# Fitting a minibinder to a sea anemone esterase domain

The site on this target, an SGNH hydrolase-type esterase domain-containing protein from Nematostella vectensis, poses a problem of mixed chemistry. Greasy side chains lie among charged groups, hydroxyls and loop backbone. A binder has to cover the nonpolar surface without stranding polar atoms that would otherwise bond to water.

Target sequence: MAAPTRQILAFGDSLTEGYYRMGFGFHPYSIKLQGLLQSLPASNYEIITSGWSGKTTTDLETHLRKELRKKSFDIGIILAGTNDLGVKEPEEGKPLFGRIKYLHELFLKHNKNTKTVALTLPETGYELSVTWVREKRKNVNEMLKAYSDESAGRVVICDFAEEFPRERLCEEELNKFWDDGLHLTPQGYDRMAEIIFDALRPLLL

Starting binder, 82 residues: MKKYVFTHEDIFEAGEEVVKKNGVDTSELKKLAKKFEKMKGFGAIELASKVVKEFMKKNGLDPDELEDEYIRLVKEKNAKNQ

Predicted structure:
């Protein structure tokens, strides 16, 4: 008997929508991720992509509630908060972390069997000149890891910030994977899919 | 040398140049750009692109010209960063 189709929501902002070339092109990571998942034996997966370029975590709440009213999901993949980093807030990052946690909690409340993947916030090209952006990002990422640890397996961390660097890349690698200070190339989004796939494995057993 | 990091101001610069080259008045676009000076957060970059493209479409211009000018500006500014 075939296993039931697993429903996955890829949710977030421009990095989920796959924004590149100033919005003249989109290459969501979910395209490659769906192919990787479909290579697995004995399972069916369907990925819904819900990426909202330009949106902060506050804006994203409304979009997420709409998605959850339409459908029940087994897995929610969330990357949100990069756009919020540019807003001056306490560098400890608690308000931003709280808004990200709230998005996860909407998933977890909606369906008792739902699990989420929390992606850490990647570097930006703007944090070189704005130190509080970097500190806030690092602090939020540490709180995301702690949240995952406290979740009894319902929130799985994907350390995207560590696995997909920007500042330490040489120019050739930077141009290969990063389209601008915020967005990736199609190759970057495909690499992002591979990183997410590795993090999903505990949830696919 | 690090790649030049574009801002919403650069996107409006590209848009104003294209609009001007096509003989269209830039005053409304300049007014929109001033609204973006007050925006906080990194979403301004993505929204600026959308706003400029919408303005160009309303004026009968091809939004793909914005991408061409953006590419030109990227090359120019990256060369200056060398």
């Amino acid at each position: 008997m075939a296993a039931p189709t697993r429903q996955i929501l890829a949710f977030g902002d421009s990095l989920t929508e796959g924004y590149y070339r100033m919005g003249f092109g989109f290459h969501p990571y979910s395209i490659k991720l769906q192919g990787l998942l479909q290579s697995l034996p004995a399972s069916n997966y369907e990925i819904i992509t819900s990426g909202w370029s330009g949106k902060t975590t506050t804006d994203l709440e409304t979009h997420l509630r709409k998605e959850l009213r339409k459908k029940s999901f087994d897995i929610g993949i969330i990357l949100a908060g990069t756009n919020d980093l540019g807003v001056k807030e306490p560098e400890e990052g608690k308000p931003l972390f709280g808004r990200i946690k709230y998005l996860h909690e909407l998933f977890l409340k909606h369906n008792k069997n739902t699990k989420t993947v929390a992606l850490t916030l990647p570097e930006t090209g703007y944090e070189l000149s704005v130190t509080w952006v970097r500190e806030k990002r690092k602090n939020v990422n540490e709180m995301l890891k702690a949240y995952s640890d406290e979740s009894a397996g319902r929130v799985v961390i994907c350390d995207f910030a560590e696995e997909f660097p920007r500042e330490r890349l040489c120019e050739e690698e930077l141009n290969k994977f990063w389209d601008d200070g915020l967005h990736l190339t199609p190759q970057g989004y495909d690499r992002m899919a591979e990183i997410i796939f590795d993090a999903l494995r505990p949830l696919l057993l | 040398m690090k790649k030049y990091v574009f801002t919403h101001e650069d996107i409006f610069e590209a848009g104003e140049e294209v609009v001007k080259k096509n003989g269209v008045d830039t005053s409304e676009l300049k007014k929109l750009a001033k609204k973006f000076e007050k925006m906080k957060g990194f979403g301004a970059i993505e929204l600026a692109s959308k706003v400029v493209k919408e303005f160009m479409k309303k004026n009968g211009l091809d939004p793909d010209e914005l991408e061409d000018e953006y590419i030109r500006l990227v090359k120019e500014k990256n060369a200056k960063n060398q």

Every structure and outcome here is a computed prediction, untested by experiment.

At the outset, the binder's third helix presents Phe42, Ile45, Glu46, Ser49 and Lys53 to the target. Its fourth helix lies against the target's Arg21–Phe24 loop, and its N-terminal loop runs past target Tyr126. Each design is made from, and compared with, the incumbent, meaning the best design up to that point.

## 1. p.Phe6Met

Grafting p.Phe6Met onto the starting binder improves its predicted grip on the target. Position 6, in the N-terminal loop, hydrogen-bonds through its backbone to target Tyr126 with either side chain. Elsewhere, binder Pro63 gains contact with target Phe24, while binder Glu46 loses its bond to the target's Gly54 backbone. Flexible methionine may let the loop settle more easily, though the contacts give no clear reason. This design becomes the incumbent.

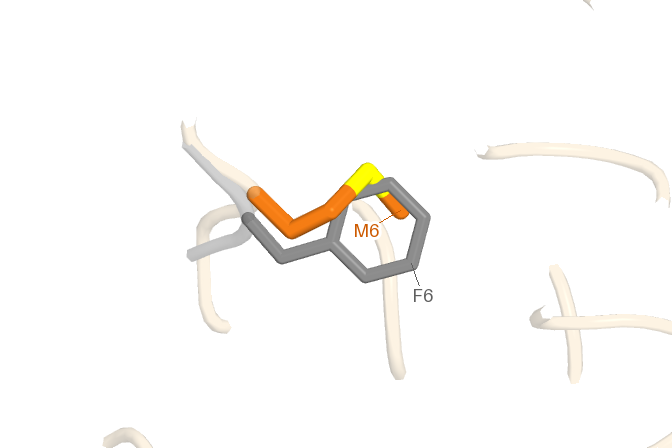
The p.Phe6Met site, with the old side chain gray and the new one orange; target residues, blue in these close-ups, are too distant to appear here. Here and below, any dashes link polar atoms that lie close in one sampled model; a bond that most other predictions lack is treated as absent in the text.

## 2. p.Phe42Trp

The p.Phe42Trp variant is predicted to bind worse than the incumbent. Phe42, on helix 3, nestles among target Leu85, Gly86, Tyr126, Val133 and Leu182, with a backbone-to-backbone hydrogen bond to Asn83. Tryptophan keeps all this and also reaches Thr82 and Thr124. Touching more is not necessarily fitting better: the larger ring may crowd this mostly hydrophobic pocket. Phe42 stays.

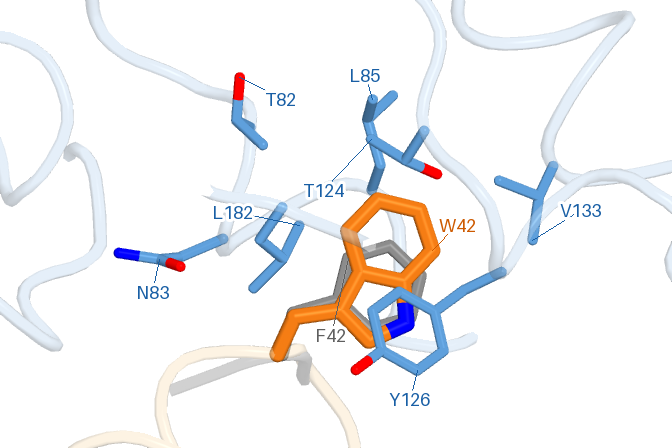
The p.Phe42Trp site among target Thr82, Asn83, Leu85, Thr124, Tyr126, Val133 and Leu182.

## 3. p.Lys53Arg

It would seem that p.Lys53Arg leaves predicted affinity about where it was. Both long, basic side chains reach from helix 3 to hydrogen-bond with the target's Met22 backbone and lie against Phe24. Arginine also touches Gly23, to no evident benefit, so Lys53 is retained.

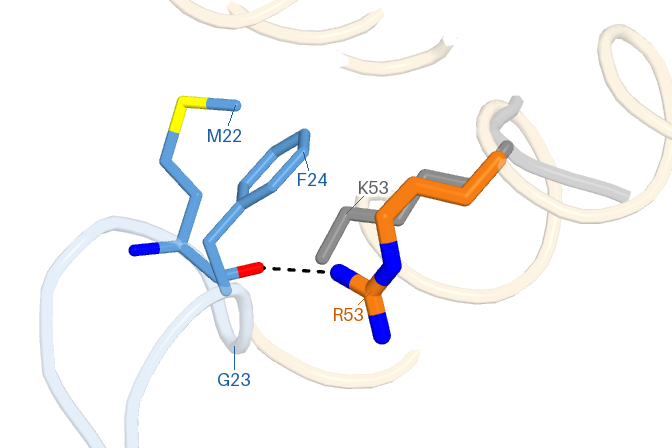
The p.Lys53Arg site beside target Met22, Gly23 and Phe24.

## 4. p.Ile45Trp

Modelled engagement of the target by the p.Ile45Trp variant wanes. Tryptophan trades this helix 3 isoleucine's contacts with target Tyr126 and Leu182 for Tyr19, Asp180 and His183. Binder Glu46 and Ser49 gain hydrogen bonds to the target's Gly54 backbone and Tyr19, respectively, yet these do not rescue it. The bulky indole may be an awkward fit, and the incumbent stands.

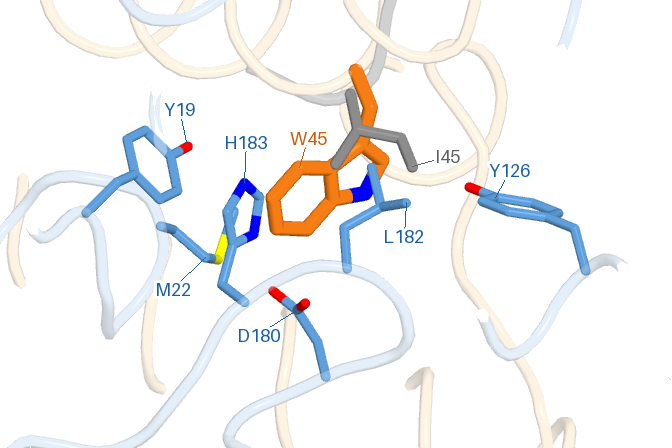
The p.Ile45Trp site with target Tyr19, Met22, Tyr126, Asp180, Leu182 and His183.

## 5. p.Ser49Arg

Carrying p.Ser49Arg, the binder is predicted to be far weaker than the incumbent. Ser49 sits on helix 3 against target Met22 and hydrogen-bonds to its backbone. The variant cannot be placed reliably on the target, so its contacts are unknown. Plausibly a space that suits serine has no room for a long, charged side chain. The mutation is dropped.

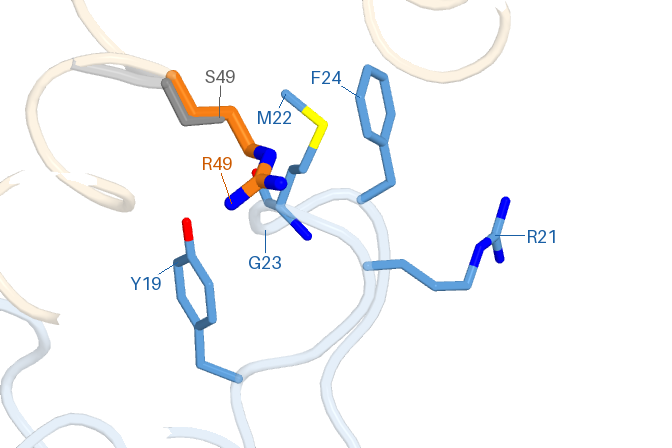
The p.Ser49Arg variant laid onto the earlier design's pose, near target Tyr19 and Arg21 through Phe24.

## 6. p.Glu46Leu

For p.Glu46Leu, the computed verdict is weakened binding. Glu46, on helix 3, hydrogen-bonds to target Ser14 and His183. Leucine still touches Tyr19, Ser53 and His183 but cannot make those bonds, and binder Ile45 loses contact with target Leu182. Covering polar groups without offering them a partner is probably the cost. Glu46 stays.

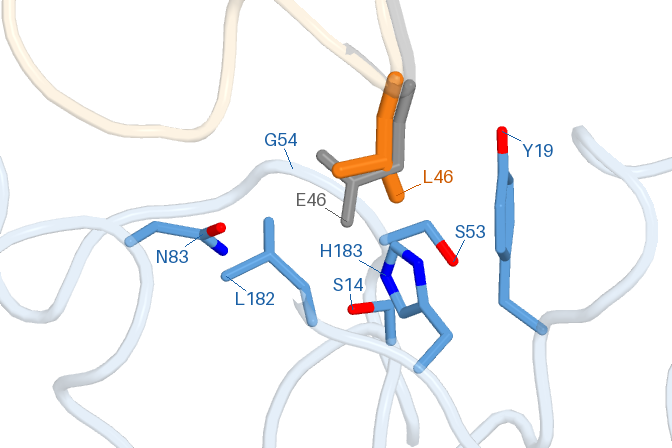
The p.Glu46Leu site with target Ser14, Tyr19, Ser53, Gly54, Asn83, Leu182 and His183.

## 7. p.Glu67Asp

Introducing p.Glu67Asp loosens the binder's predicted grip. On helix 4, either acid forms a salt bridge with target Arg21 and touches Phe24, and the variant even gains contacts elsewhere, so the contacts do not explain the decline. Aspartate's shorter reach and lower helix propensity are possible causes. The incumbent keeps Glu67.

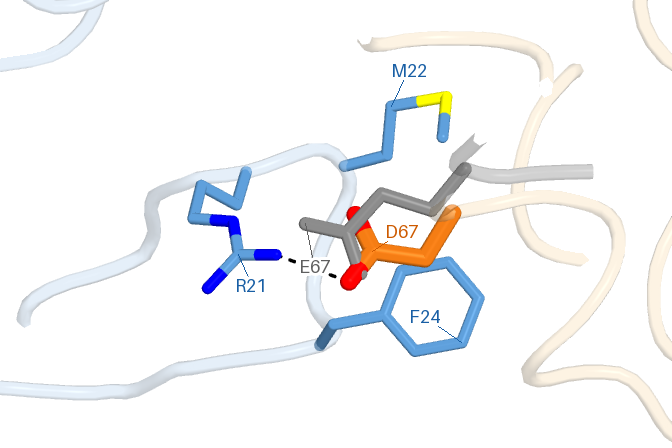
The p.Glu67Asp site beside target Arg21, Met22 and Phe24.

## 8. p.Tyr70Gln

Set against the incumbent, the p.Tyr70Gln variant is predicted to bind worse. Glutamine preserves this helix 4 position's contact with target Met22, but binder Leu66 loses Met22 and binder Ile45 loses target Leu182, despite small gains elsewhere. A flexible amide may cover methionine less well than tyrosine's broad ring does. Tyr70 remains.

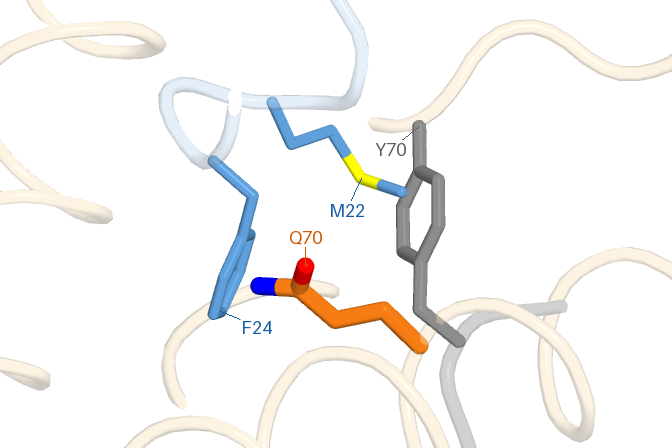
The p.Tyr70Gln site beside target Met22 and Phe24.

## 9. p.Phe42Trp + p.Gly43Pro

It appears that p.Phe42Trp + p.Gly43Pro leaves predicted affinity far lower. No trustworthy bound arrangement emerges. In the incumbent, Phe42 fills its pocket while Gly43 only grazes target Gly54 and Asn83. Tryptophan alone is a milder setback, which suggests that proline adds harm, perhaps by constraining the backbone or removing its amide hydrogen near Asn83. Proline is not tried alone, and neither mutation is kept.

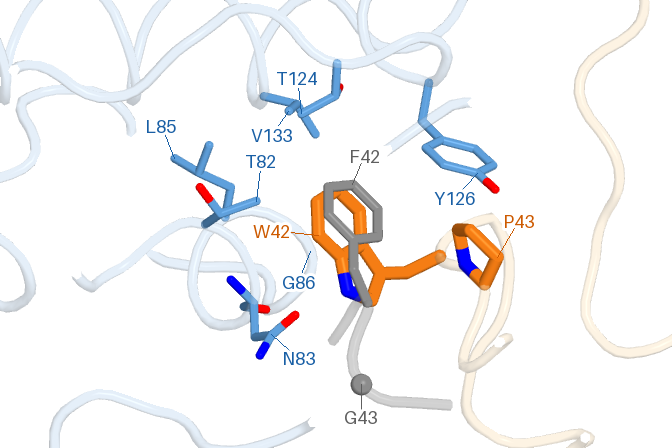
The p.Phe42Trp + p.Gly43Pro variant laid onto the earlier design's pose, with target Thr82, Asn83, Leu85, Gly86, Thr124, Tyr126 and Val133.

## 10. p.Ala79Lys

Modelled engagement by the p.Ala79Lys variant persists essentially unchanged. Neither residue at this helix 4 position makes lasting contact with the target, so the added charge presumably has nothing there to act on. The incumbent stands.

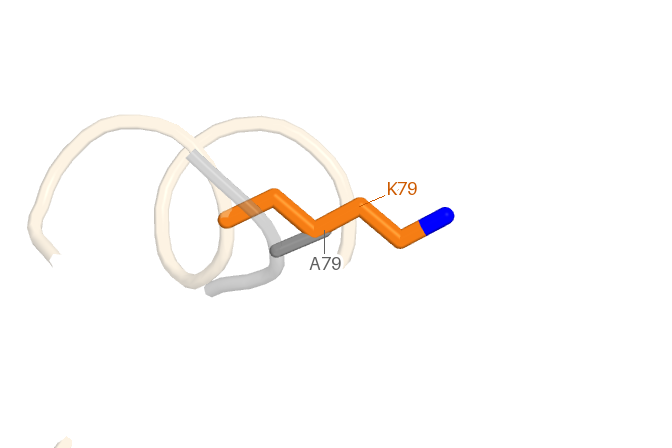
The p.Ala79Lys site, with no target residue near enough to draw.

## 11. p.Ile11Phe

With p.Ile11Phe, the binder is expected to bind more weakly than the incumbent. Either side chain reaches from helix 1 to target Met22, but with phenylalanine, binder Ser49 no longer rests against that methionine. The larger ring may disturb the close fit around it. Ile11 stays.

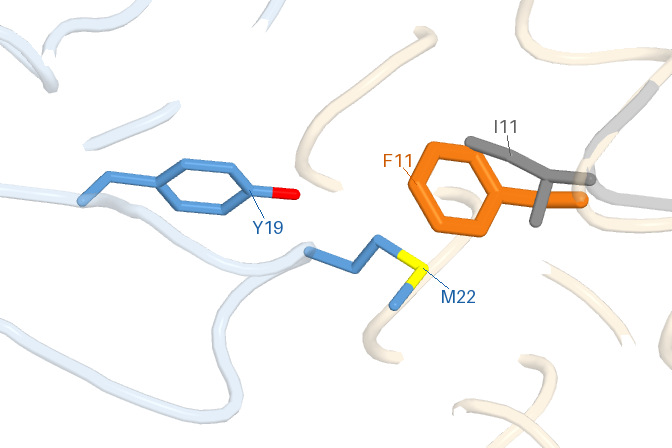
The p.Ile11Phe site beside target Tyr19 and Met22.

## 12. p.Ile45Phe

For p.Ile45Phe, the computed verdict is greatly improved binding. Phenylalanine leaves target Tyr126 and Leu182 for Met22, Asp180 and His183, and binder Glu67 also gains contact with Met22. Tryptophan makes a similar move in design 4 but does not engage Met22. The inference is that the smaller ring fits between the target's Met22 and His183 loops in a way the indole cannot. This design becomes the incumbent, carrying Met6 and Phe45.

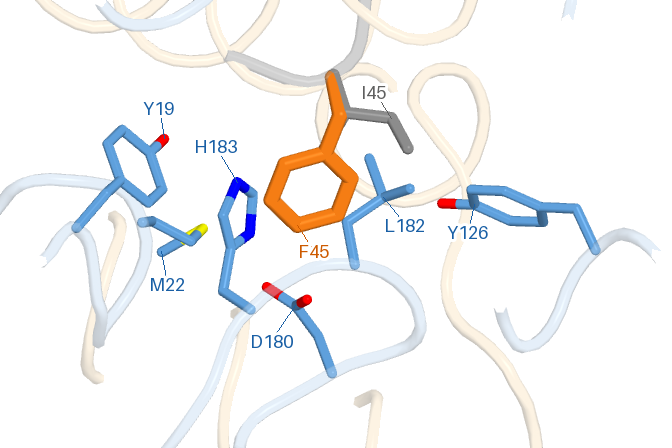
The p.Ile45Phe site with target Tyr19, Met22, Tyr126, Asp180, Leu182 and His183.

## 13. p.Lys53Met

Grafting p.Lys53Met onto the incumbent greatly loosens its predicted grip. Methionine still lies against target Phe24 but loses the hydrogen bond to the Met22 backbone, and a new bond from binder Ser49 to target Tyr19 does not compensate. Since arginine is tolerated here, a positively charged hydrogen-bond donor seems to be what counts. Lys53 is retained.

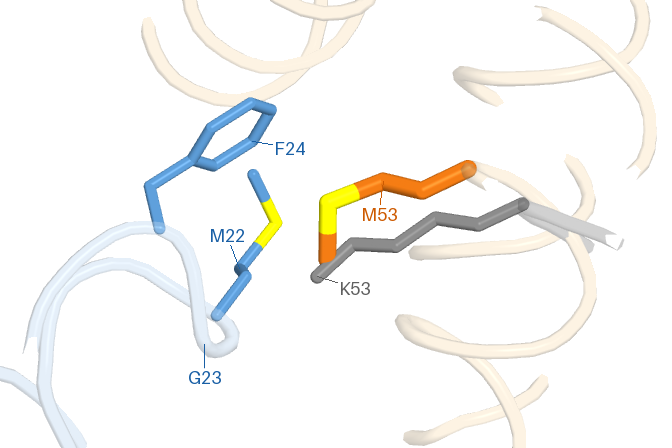
The p.Lys53Met site beside target Met22, Gly23 and Phe24.

## 14. p.Lys40Glu + p.Leu47Tyr

The p.Lys40Glu + p.Leu47Tyr variant is predicted to bind better than the incumbent. In the loop before helix 3, Lys40 only brushes target Val87, whereas glutamate rests against it and hydrogen-bonds to the Lys88 backbone. On helix 3, Leu47 has no lasting target contact, whereas tyrosine lies against Gly54 and bonds to its backbone. Binder Gly41 also gains a backbone-to-backbone bond with target Gly86.

Both substitutions supply polar partners for target backbone, but neither is tried alone, so the credit cannot be divided. Both enter the new incumbent.

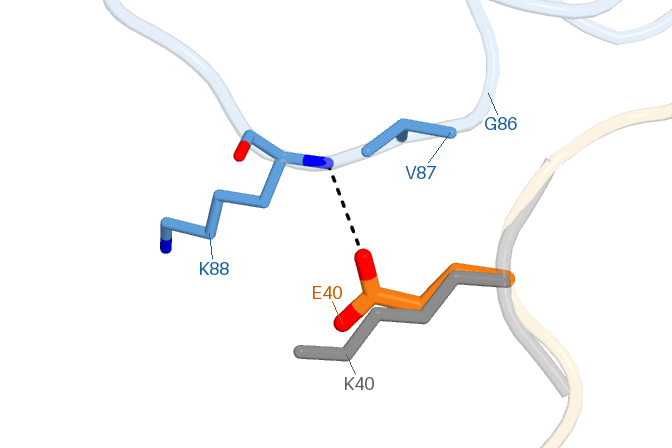
The p.Lys40Glu site beside target Gly86, Val87 and Lys88.

## 15. p.Met6Phe + p.Tyr70Phe

It would seem that p.Met6Phe + p.Tyr70Phe leaves predicted affinity lower. Phe6 keeps the backbone bond to target Tyr126 and adds contacts with Met22 and Asp180, while position 70 shifts from target Met22 to Phe24. Binder Ile11 and Phe45 both lose Met22, and Phe45 also loses target Tyr19. This rearrangement may outweigh new contacts made by the binder's N-terminal loop. The pair is not kept.

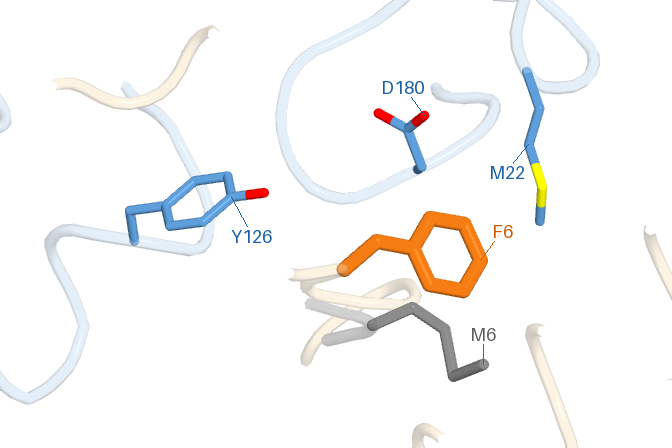
The p.Met6Phe site with target Met22, Tyr126 and Asp180.

## 16. p.Val5Ala + p.Glu46His

Modelled engagement by the p.Val5Ala + p.Glu46His variant falls steeply. In the N-terminal loop, alanine still touches target Gly125 and Tyr126, and His46 still hydrogen-bonds to target Ser14 and His183. However, binder Phe45 loses target Asp180, and binder Tyr47 no longer rests against Gly54. Lost charge at 46 or lost bulk at 5 could be responsible, and this design cannot separate them. The incumbent stands.

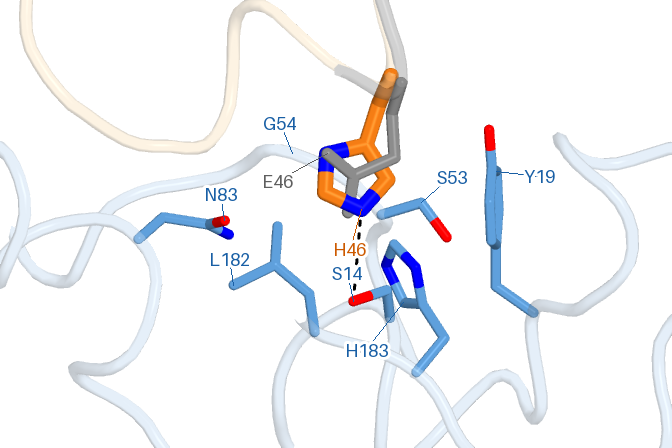
The p.Glu46His site with target Ser14, Tyr19, Ser53, Gly54, Asn83, Leu182 and His183.

## 17. p.Tyr70Phe

Carrying p.Tyr70Phe alone, the binder is predicted to be far weaker than the incumbent. The ring again moves from target Met22 to Phe24. Binder Ile11 loses Met22, and binder Glu40 and Gly41 lose their bonds to the target's Lys88 and Gly86 backbone, although the N-terminal loop gains contacts. Tyrosine's hydroxyl has no identified bond to the target, so it may help indirectly, by positioning the ring. Tyr70 stays.

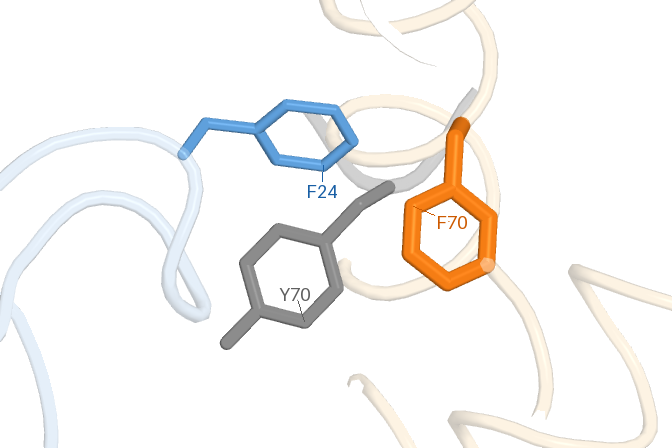
The p.Tyr70Phe site beside target Phe24, with the old binder laid onto the new pose.

## 18. p.Met6Phe

For p.Met6Phe alone, the computed verdict is greatly weakened binding. The backbone bond to target Tyr126 survives, binder Gly43 loses its backbone bond to target Asn83, and helix 4 gains contacts with Arg21 and Met22. These shifts hardly explain so large a drop, but its direction agrees with design 1. Each mutation of design 15 fares worse alone than the pair does together, so their effects do not simply add. Met6 stays.

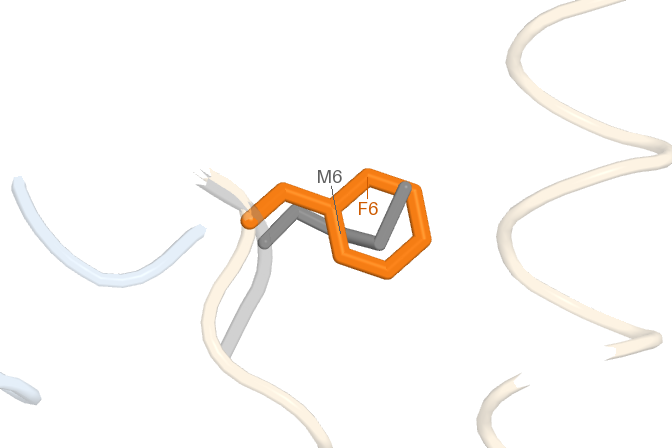
The p.Met6Phe site, with no target residue near enough to draw.

## The final design

The best overall is design 14, which carries p.Phe6Met + p.Lys40Glu + p.Ile45Phe + p.Leu47Tyr. It is predicted to bind far better than the starting binder, with a confidently modelled interface.

Final sequence: MKKYVMTHEDIFEAGEEVVKKNGVDTSELKKLAKKFEKMEGFGAFEYASKVVKEFMKKNGLDPDELEDEYIRLVKEKNAKNQ

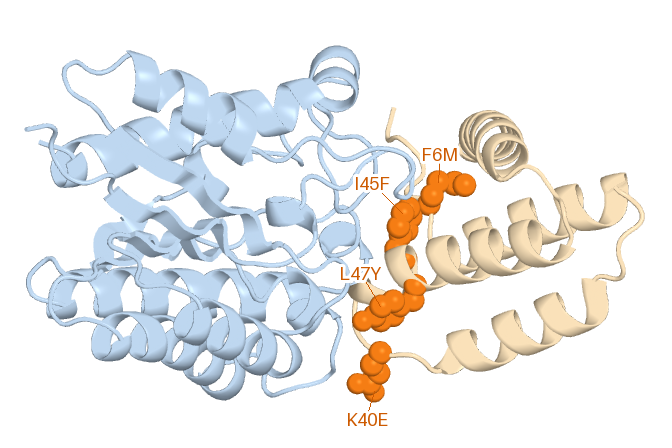
The whole final complex, with the target pale blue, the binder pale orange and the side chains that differ from the start as orange spheres.

## What this target wants from a binder

The predictions favor an interface carried by helix 3, with phenylalanine at binder position 42 in the pocket lined by target Leu85, Tyr126, Val133 and Leu182, and at 45 against Tyr19, Met22, Asp180 and His183. Between these nonpolar contacts, they favor glutamate at 46 for target Ser14 and His183. Target backbone is best served by a small serine at 49, lysine or arginine at 53, and Glu40 and Tyr47 as a pair.

Around that helix, the predictions prefer binder Ile11 and Tyr70 against target Met22, glutamate at 67 for target Arg21, and methionine over phenylalanine at 6. They argue against tryptophan at 42 or 45, added bulk at 11 or 49, nonpolar replacements at 46 or 53, shortening Glu67, exchanging Tyr70 for glutamine or phenylalanine, and probably proline at 43.